Interviewer: The binder, a nanobody, covers a surface of Pseudomonas EthD where helices lie beside an exposed strand.

The target sequence is: MKQVVVVYGTPADTQAFERHYREVHVPLVKQMPNLAKFEASITSTATAQKDWHAIAVLSFRNQEEMDASLSSHAGVAAVEDVSNFASGGCQIYTCEFESF

The starting binder is: DVQLVESGGGLVQPGGSLRLSCAASGFTFSDYTMGWFRQAPGKEREFIGAINRGGIVTFYAVSVKGRFTISRDNSKNTLYLQMNSLRPEDTAVYYCAAGKSFFLYEDNVDYWGQGTLVTVSS

Folding the sequences together gives this model.
């Protein structure tokens, strides 16, 4: 499995972030082809060691399916929607999770 | 005519910083994902990082994460790369790239710059 991990910085309005994420962003991400799993932590919990607001993890079967998904119309639309709610910015990583 | 023109390269000591700029013309800059690649002597060109059309979403290669920051100013049609904590292995020609997909690969980049040389040496 290949994962895309999205780390969001603290937005100007955390409640607006959560509403847009649930109501607009999630439906857009769900239109992405080849998406095997989509999980996110978007409810803010303040801690002294936390310098991020939210994390999302998208799973794909392999690199080829991930690349095709992110290059699709739906993938581009999902990435560009981030500018509508993530005023604190967002960073994307790719990786492969191991289960122990 | 589409042009991407990098500037700001030069010689810097290890641990130093540089800021690269990429001036774009001849296309609608805000319709493109922008990114940076680099090519060290004798090596394949490698991806450094990318930034989405709105300037909010960034993605970095592991080798530069935490040291390099990509930004863009759509009003000036300019892409930036802030390089901090530079190491000798960062010595390369740095290329500006434009494409439609957020993940940029050699084969899906629509426009390349000519490159600017960064040398990190004592």

How do they meet?

Designer: Every structure and outcome here is a computed prediction, untested by experiment. Numbering is sequential, without an antibody scheme. The binder's CDR2 pairs backbone to backbone with target strand residues C90 and I92, while CDR3 reaches the helices. This is our first baseline.

Interviewer: Take R53P with V57N. Binder R53 forms a salt bridge and backbone hydrogen bond with target E80; V57 nestles against target V79, V82, C90 and I92. Is predicted binding enhanced?

Designer: No, greatly diminished, and no reliable pose emerges. Proline removes the charge and backbone NH, while asparagine probably suits that hydrophobic patch poorly.

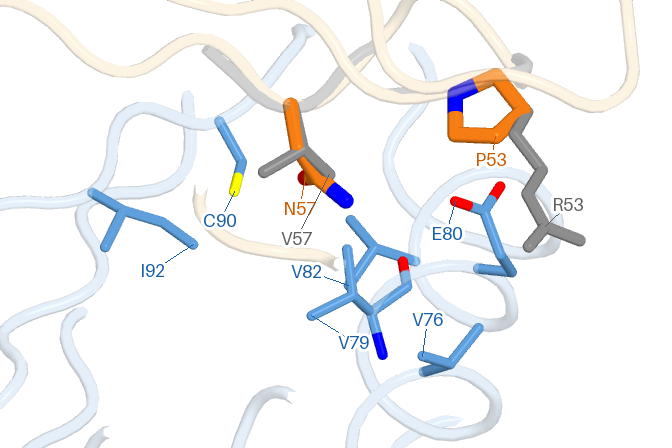
V57N and R53P overlaid on the baseline pose near target E80, V82 and I92, with old side chains gray, new ones orange and target residues blue. Throughout, dashed lines are the polar contacts of just the one model drawn; the text goes by what most predictions agree on, which may be fewer bonds.

Interviewer: Binder N52 hydrogen-bonds to target E80 and S83, beside R53's salt bridge. Are N52S and R53S predicted to strengthen or weaken binding?

Designer: To weaken it. The placement is uncertain, but serines may be too short to reach those partners.

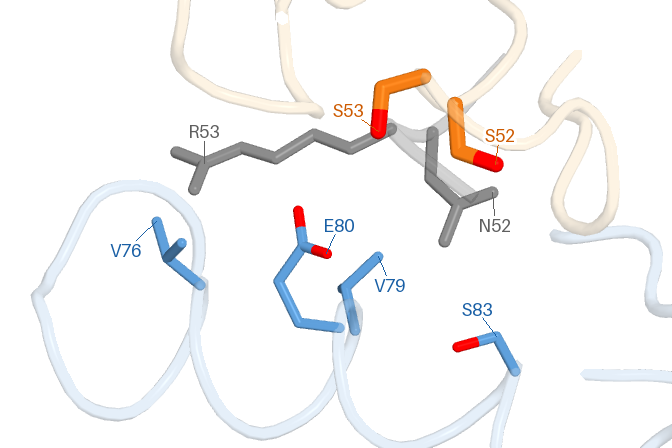
N52S and R53S near target E80 and S83.

Interviewer: Binder I56 rests against target S83, A86 and G89; Y105 hydrogen-bonds to target D67. What do I56G and Y105Q do, together with N52S and R53K by target E80?

Designer: They greatly loosen the modelled interaction, leaving contacts unresolved. Keeping a positive charge isn't enough here; glycine may make the paired backbone too flexible.

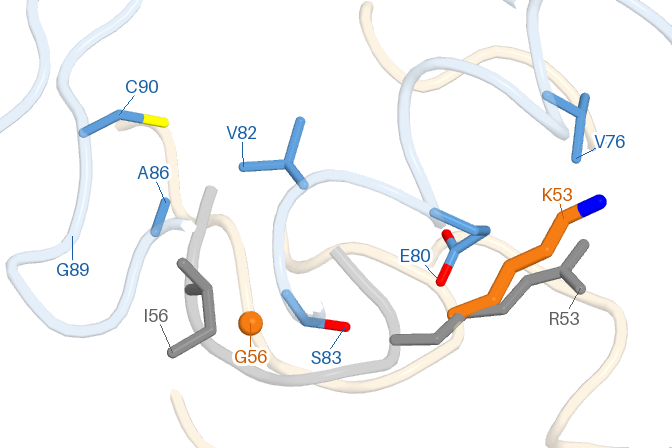
I56G and R53K near target E80, S83 and G89.

Interviewer: Binder F102 covers target V79 and I92, and Y105 meets target D67. Is the F102D, Y105A variant expected to bind worse?

Designer: Yes, worse, with no dependable pose. Burying aspartate against hydrophobic residues is probably costly.

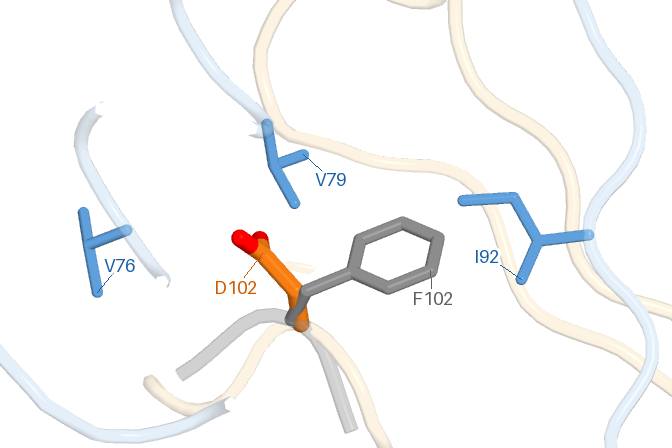
F102D near target V79 and I92.

Interviewer: Are G54S, T58Y, F103L and Y105W likely to hurt? Binder G54 grazes target E80 and S83, T58 pairs with the target strand, F103 touches target L70 and T94, and Y105 bonds to target D67.

Designer: Yes, they likely hurt badly. The geometry is unsettled, but tyrosine may be unable to copy threonine's hydrogen bond to the target C90 backbone.

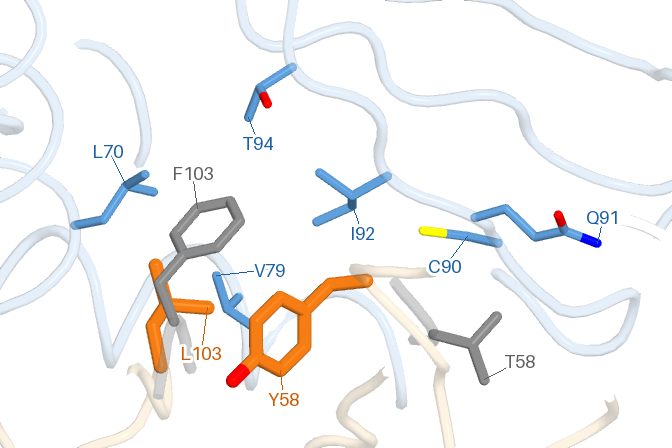
T58Y and F103L overlaid on the baseline pose near target L70, C90 and I92.

Interviewer: R53Y and T58L replace partners of target E80 and the strand. Is predicted binding enhanced?

Designer: No, sharply diminished, without a trustworthy pose. Losing both arginine's charge and threonine's hydroxyl could explain it.

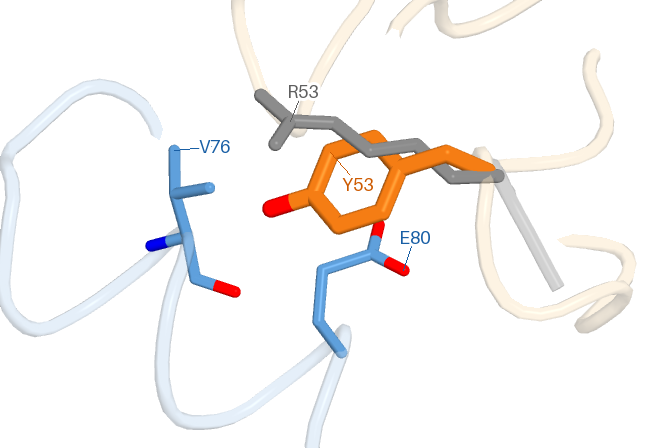
R53Y overlaid on the baseline pose near target V76 and E80.

Interviewer: N52P and V57A change residues facing target E80 and the hydrophobic patch, respectively. Stronger or weaker?

Designer: Predicted to be weaker, with unclear contacts. Proline cannot donate hydrogen bonds, and alanine probably underfills the patch.

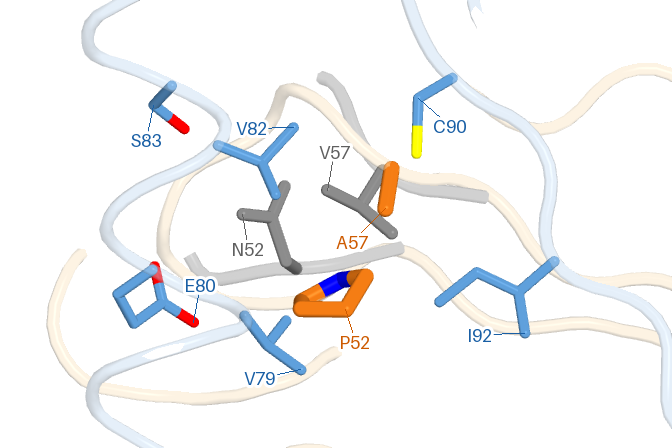
V57A and N52P overlaid on the baseline pose near target E80, V82 and I92.

Interviewer: Binder S101 hydrogen-bonds to target S71. Say what S101T does alongside R53Y, V57E and Y105H, which replace partners of target E80, I92 and D67.

Designer: They loosen the computed interaction severely. No convincing pose forms; a charge in the hydrophobic patch is one plausible cause.

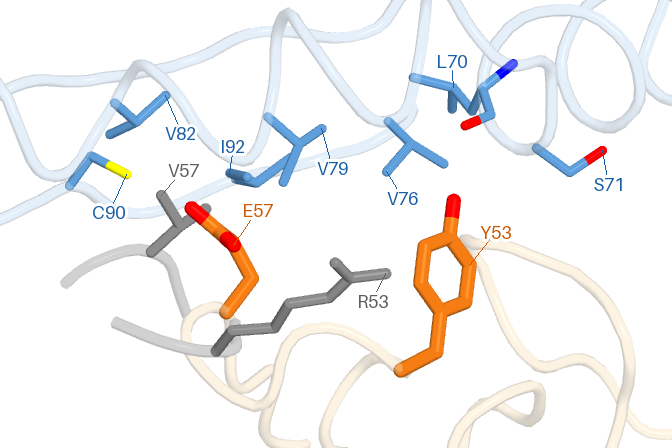
V57E and R53Y near target V79, V82 and I92.

Interviewer: Binder K100 just brushes target V76. Is binding expected to worsen with K100R plus N52S, I56G and F102E, replacing contacts with target E80, G89 and V79?

Designer: Yes, greatly, and the binder's position is doubtful. Removing two hydrophobic side chains probably contributes.

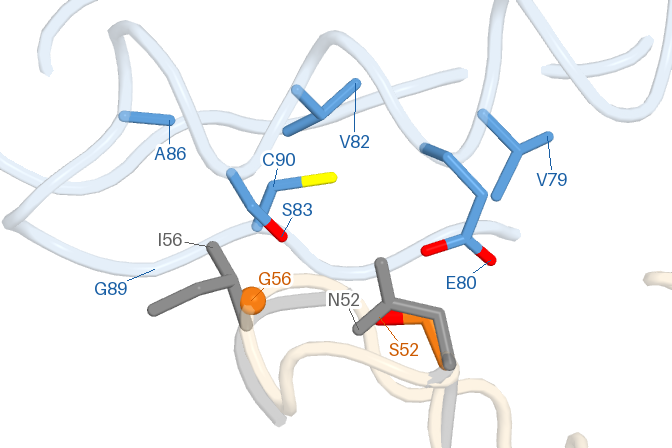
I56G and N52S overlaid on the baseline pose near target E80, S83 and G89.

Interviewer: Binder F59 lies against target I92 and T94, and N52 against target E80. Could you tell me whether N52A with F59V hurts?

Designer: Yes, it likely does. New contacts are uncertain, but the smaller residues may sacrifice hydrogen bonding and strand coverage.

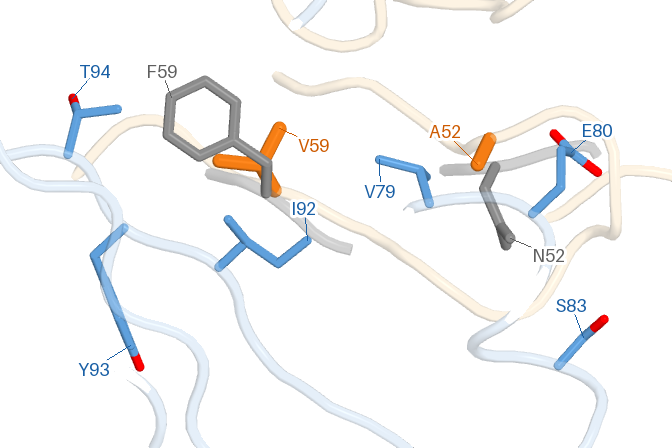
N52A and F59V near target E80, I92 and T94.

Interviewer: R53Y and Y105H alter the partners of acidic target residues E80 and D67. Is predicted binding enhanced?

Designer: No, much diminished, with no settled pose. Tyrosine may substitute poorly for arginine, though neither swap is isolated.

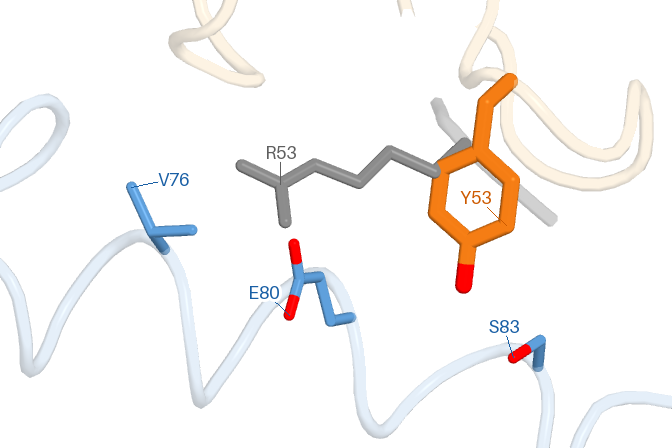
R53Y near target V76, E80 and S83.

Interviewer: R53N and Y105W change those same positions, while F102Q and F103D replace rings touching target V79 and L70. Does this variant strengthen or weaken binding?

Designer: It is predicted to weaken it greatly. Contacts can't be assigned, but polar replacements probably cover that hydrophobic surface poorly.

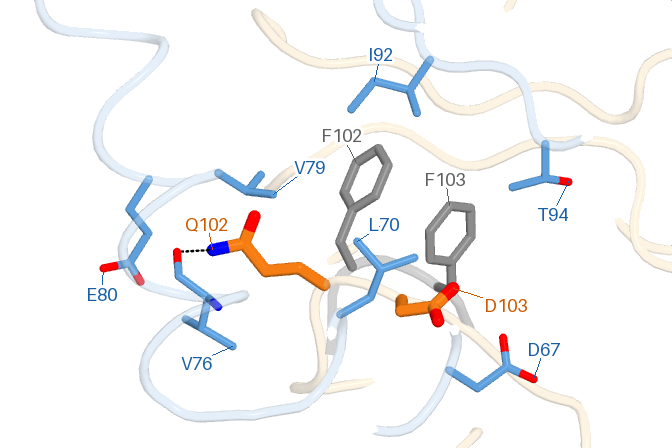
F102Q and F103D near target L70, V79 and I92.

Interviewer: What do I56L and D107F do? Binder I56 touches target S83, A86 and G89, whereas D107 has no consistent partner.

Designer: They tighten the predicted interaction, and both enter the baseline. L56 loses target A86 but keeps the other contacts and backbone pairing; F107 finds no steady partner. Binder F103 gains target I92, while R53 loses its salt bridge. Better hydrophobic packing may help, but the contacts don't clearly explain the gain.

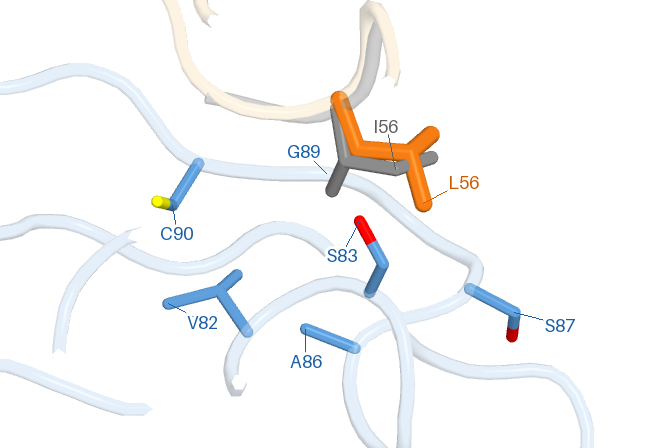
I56L near target S83, A86, G89 and C90.

Interviewer: Is the G54K, V57Y, S101L, F102Y variant expected to bind worse? Binder G54 skims target E80 and S83, S101 bonds to target S71, and V57 and F102 share target V79 and I92.

Designer: Yes, far worse, without a credible pose. Tyrosine may overcrowd the space that valine fits.

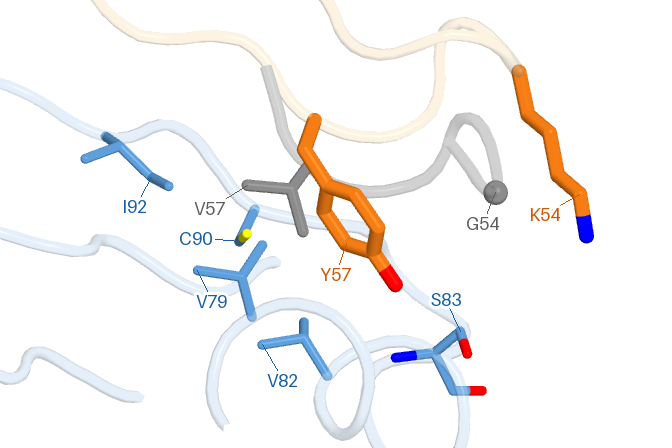
V57Y and G54K near target V82, S83 and I92.

Interviewer: In this baseline, binder N52 hydrogen-bonds to target E80, and Y105 to target Q63 and D67. Are N52R and Y105H likely to hurt?

Designer: Yes, they likely hurt greatly. The arrangement is unresolved; arginine may be too bulky here despite its complementary charge.

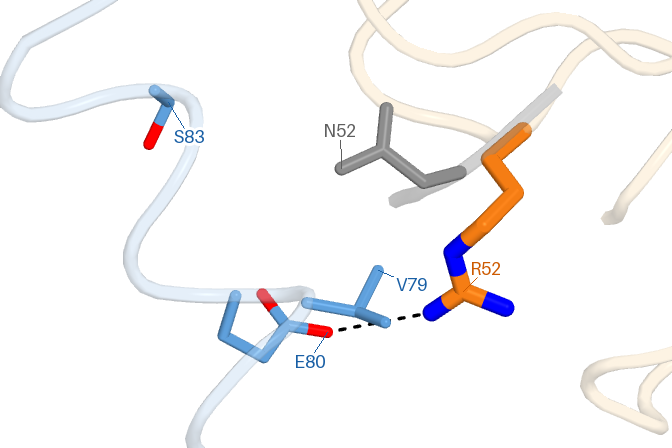
N52R near target V79, E80 and S83.

Interviewer: F102K replaces the ring on target V79 and I92, and Y105L the ring by target Q63 and D67. Is predicted binding enhanced?

Designer: No, strongly diminished, with no reliable placement. Positive charge seems as unwelcome as negative at binder position 102.

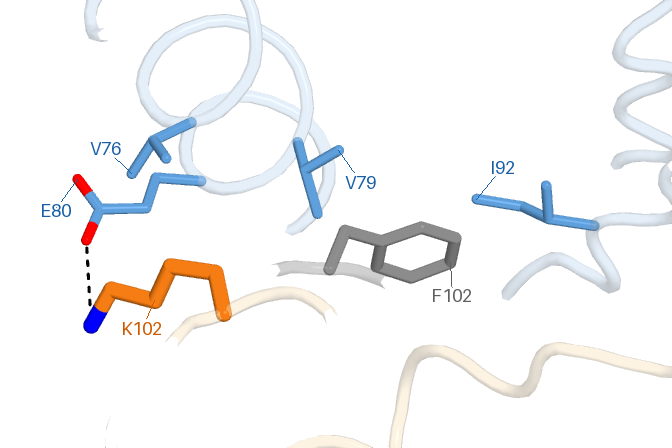
F102K near target V79 and I92.

Interviewer: Consider G54N, S101R, Y105H and E106Y. Binder G54 grazes target E80 and S83, S101 bonds to target S71, Y105 to target Q63 and D67, and E106 lacks a steady partner. Stronger or weaker?

Designer: Predicted to be much stronger, so all four join the baseline. N54 hydrogen-bonds to target S83, and R101 lies against target V76. H105 disengages, while Y106 hydrogen-bonds to target D67 and covers target D67, L70 and S71.

Elsewhere, binder F107 reaches target S71, N52 switches from target E80 to S83, and R53 regains its salt bridge but loses its backbone hydrogen bond. Y106 plausibly takes over Y105's role with broader packing, though no swap can be credited alone.

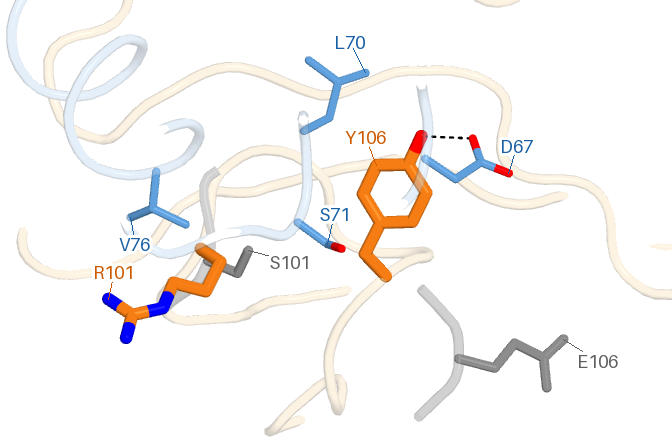
E106Y and S101R near target D67, L70, S71 and V76, with the old binder overlaid on the new pose.

Interviewer: Say what R53N, N54H, V57S and Y106V do. The old residues meet target E80, S83, the hydrophobic patch and the D67 helix, respectively.

Designer: They greatly loosen the predicted interaction, leaving no clear pose. Losing charge pairing and hydrophobic coverage together is a likely reason.

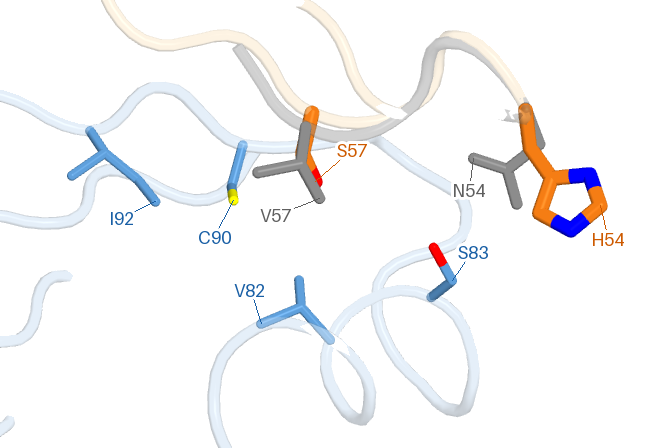
V57S and N54H overlaid on the baseline pose near target V82, S83 and I92.

Interviewer: Which design comes out best?

Designer: The one carrying G54N, I56L, S101R, Y105H, E106Y and D107F. It has a confidently modelled interface and is predicted to bind far better than the start.

Its sequence is: DVQLVESGGGLVQPGGSLRLSCAASGFTFSDYTMGWFRQAPGKEREFIGAINRNGLVTFYAVSVKGRFTISRDNSKNTLYLQMNSLRPEDTAVYYCAAGKRFFLHYFNVDYWGQGTLVTVSS

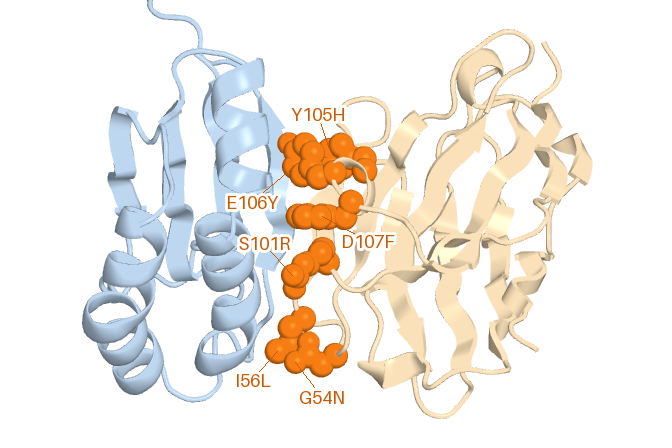
The final complex, with target pale blue, binder pale orange and side chains differing from the start as orange spheres.

Interviewer: What does this target want from a binder?

Designer: The predictions favor backbone pairing with target C90 and I92 through binder L56, T58 and Y60. Around target I92, they favor hydrophobic cover: a compact V57 and aromatic F59, F102 and F103. Along the helices, they favor binder amides N52 and N54 for target S83, positive R53 for target E80, long R101 against target V76, and aromatic Y106 and F107 around target S71, with Y106 also bonding to target D67. In that setting, binder position 105 needs no steady contact.

Since swaps always come in groups, these preferences are inferences. The predictions disfavor polar, smaller or much larger residues at binder position 57, charges at 102 or 103, glycine at 56, and replacing N52, R53 or T58.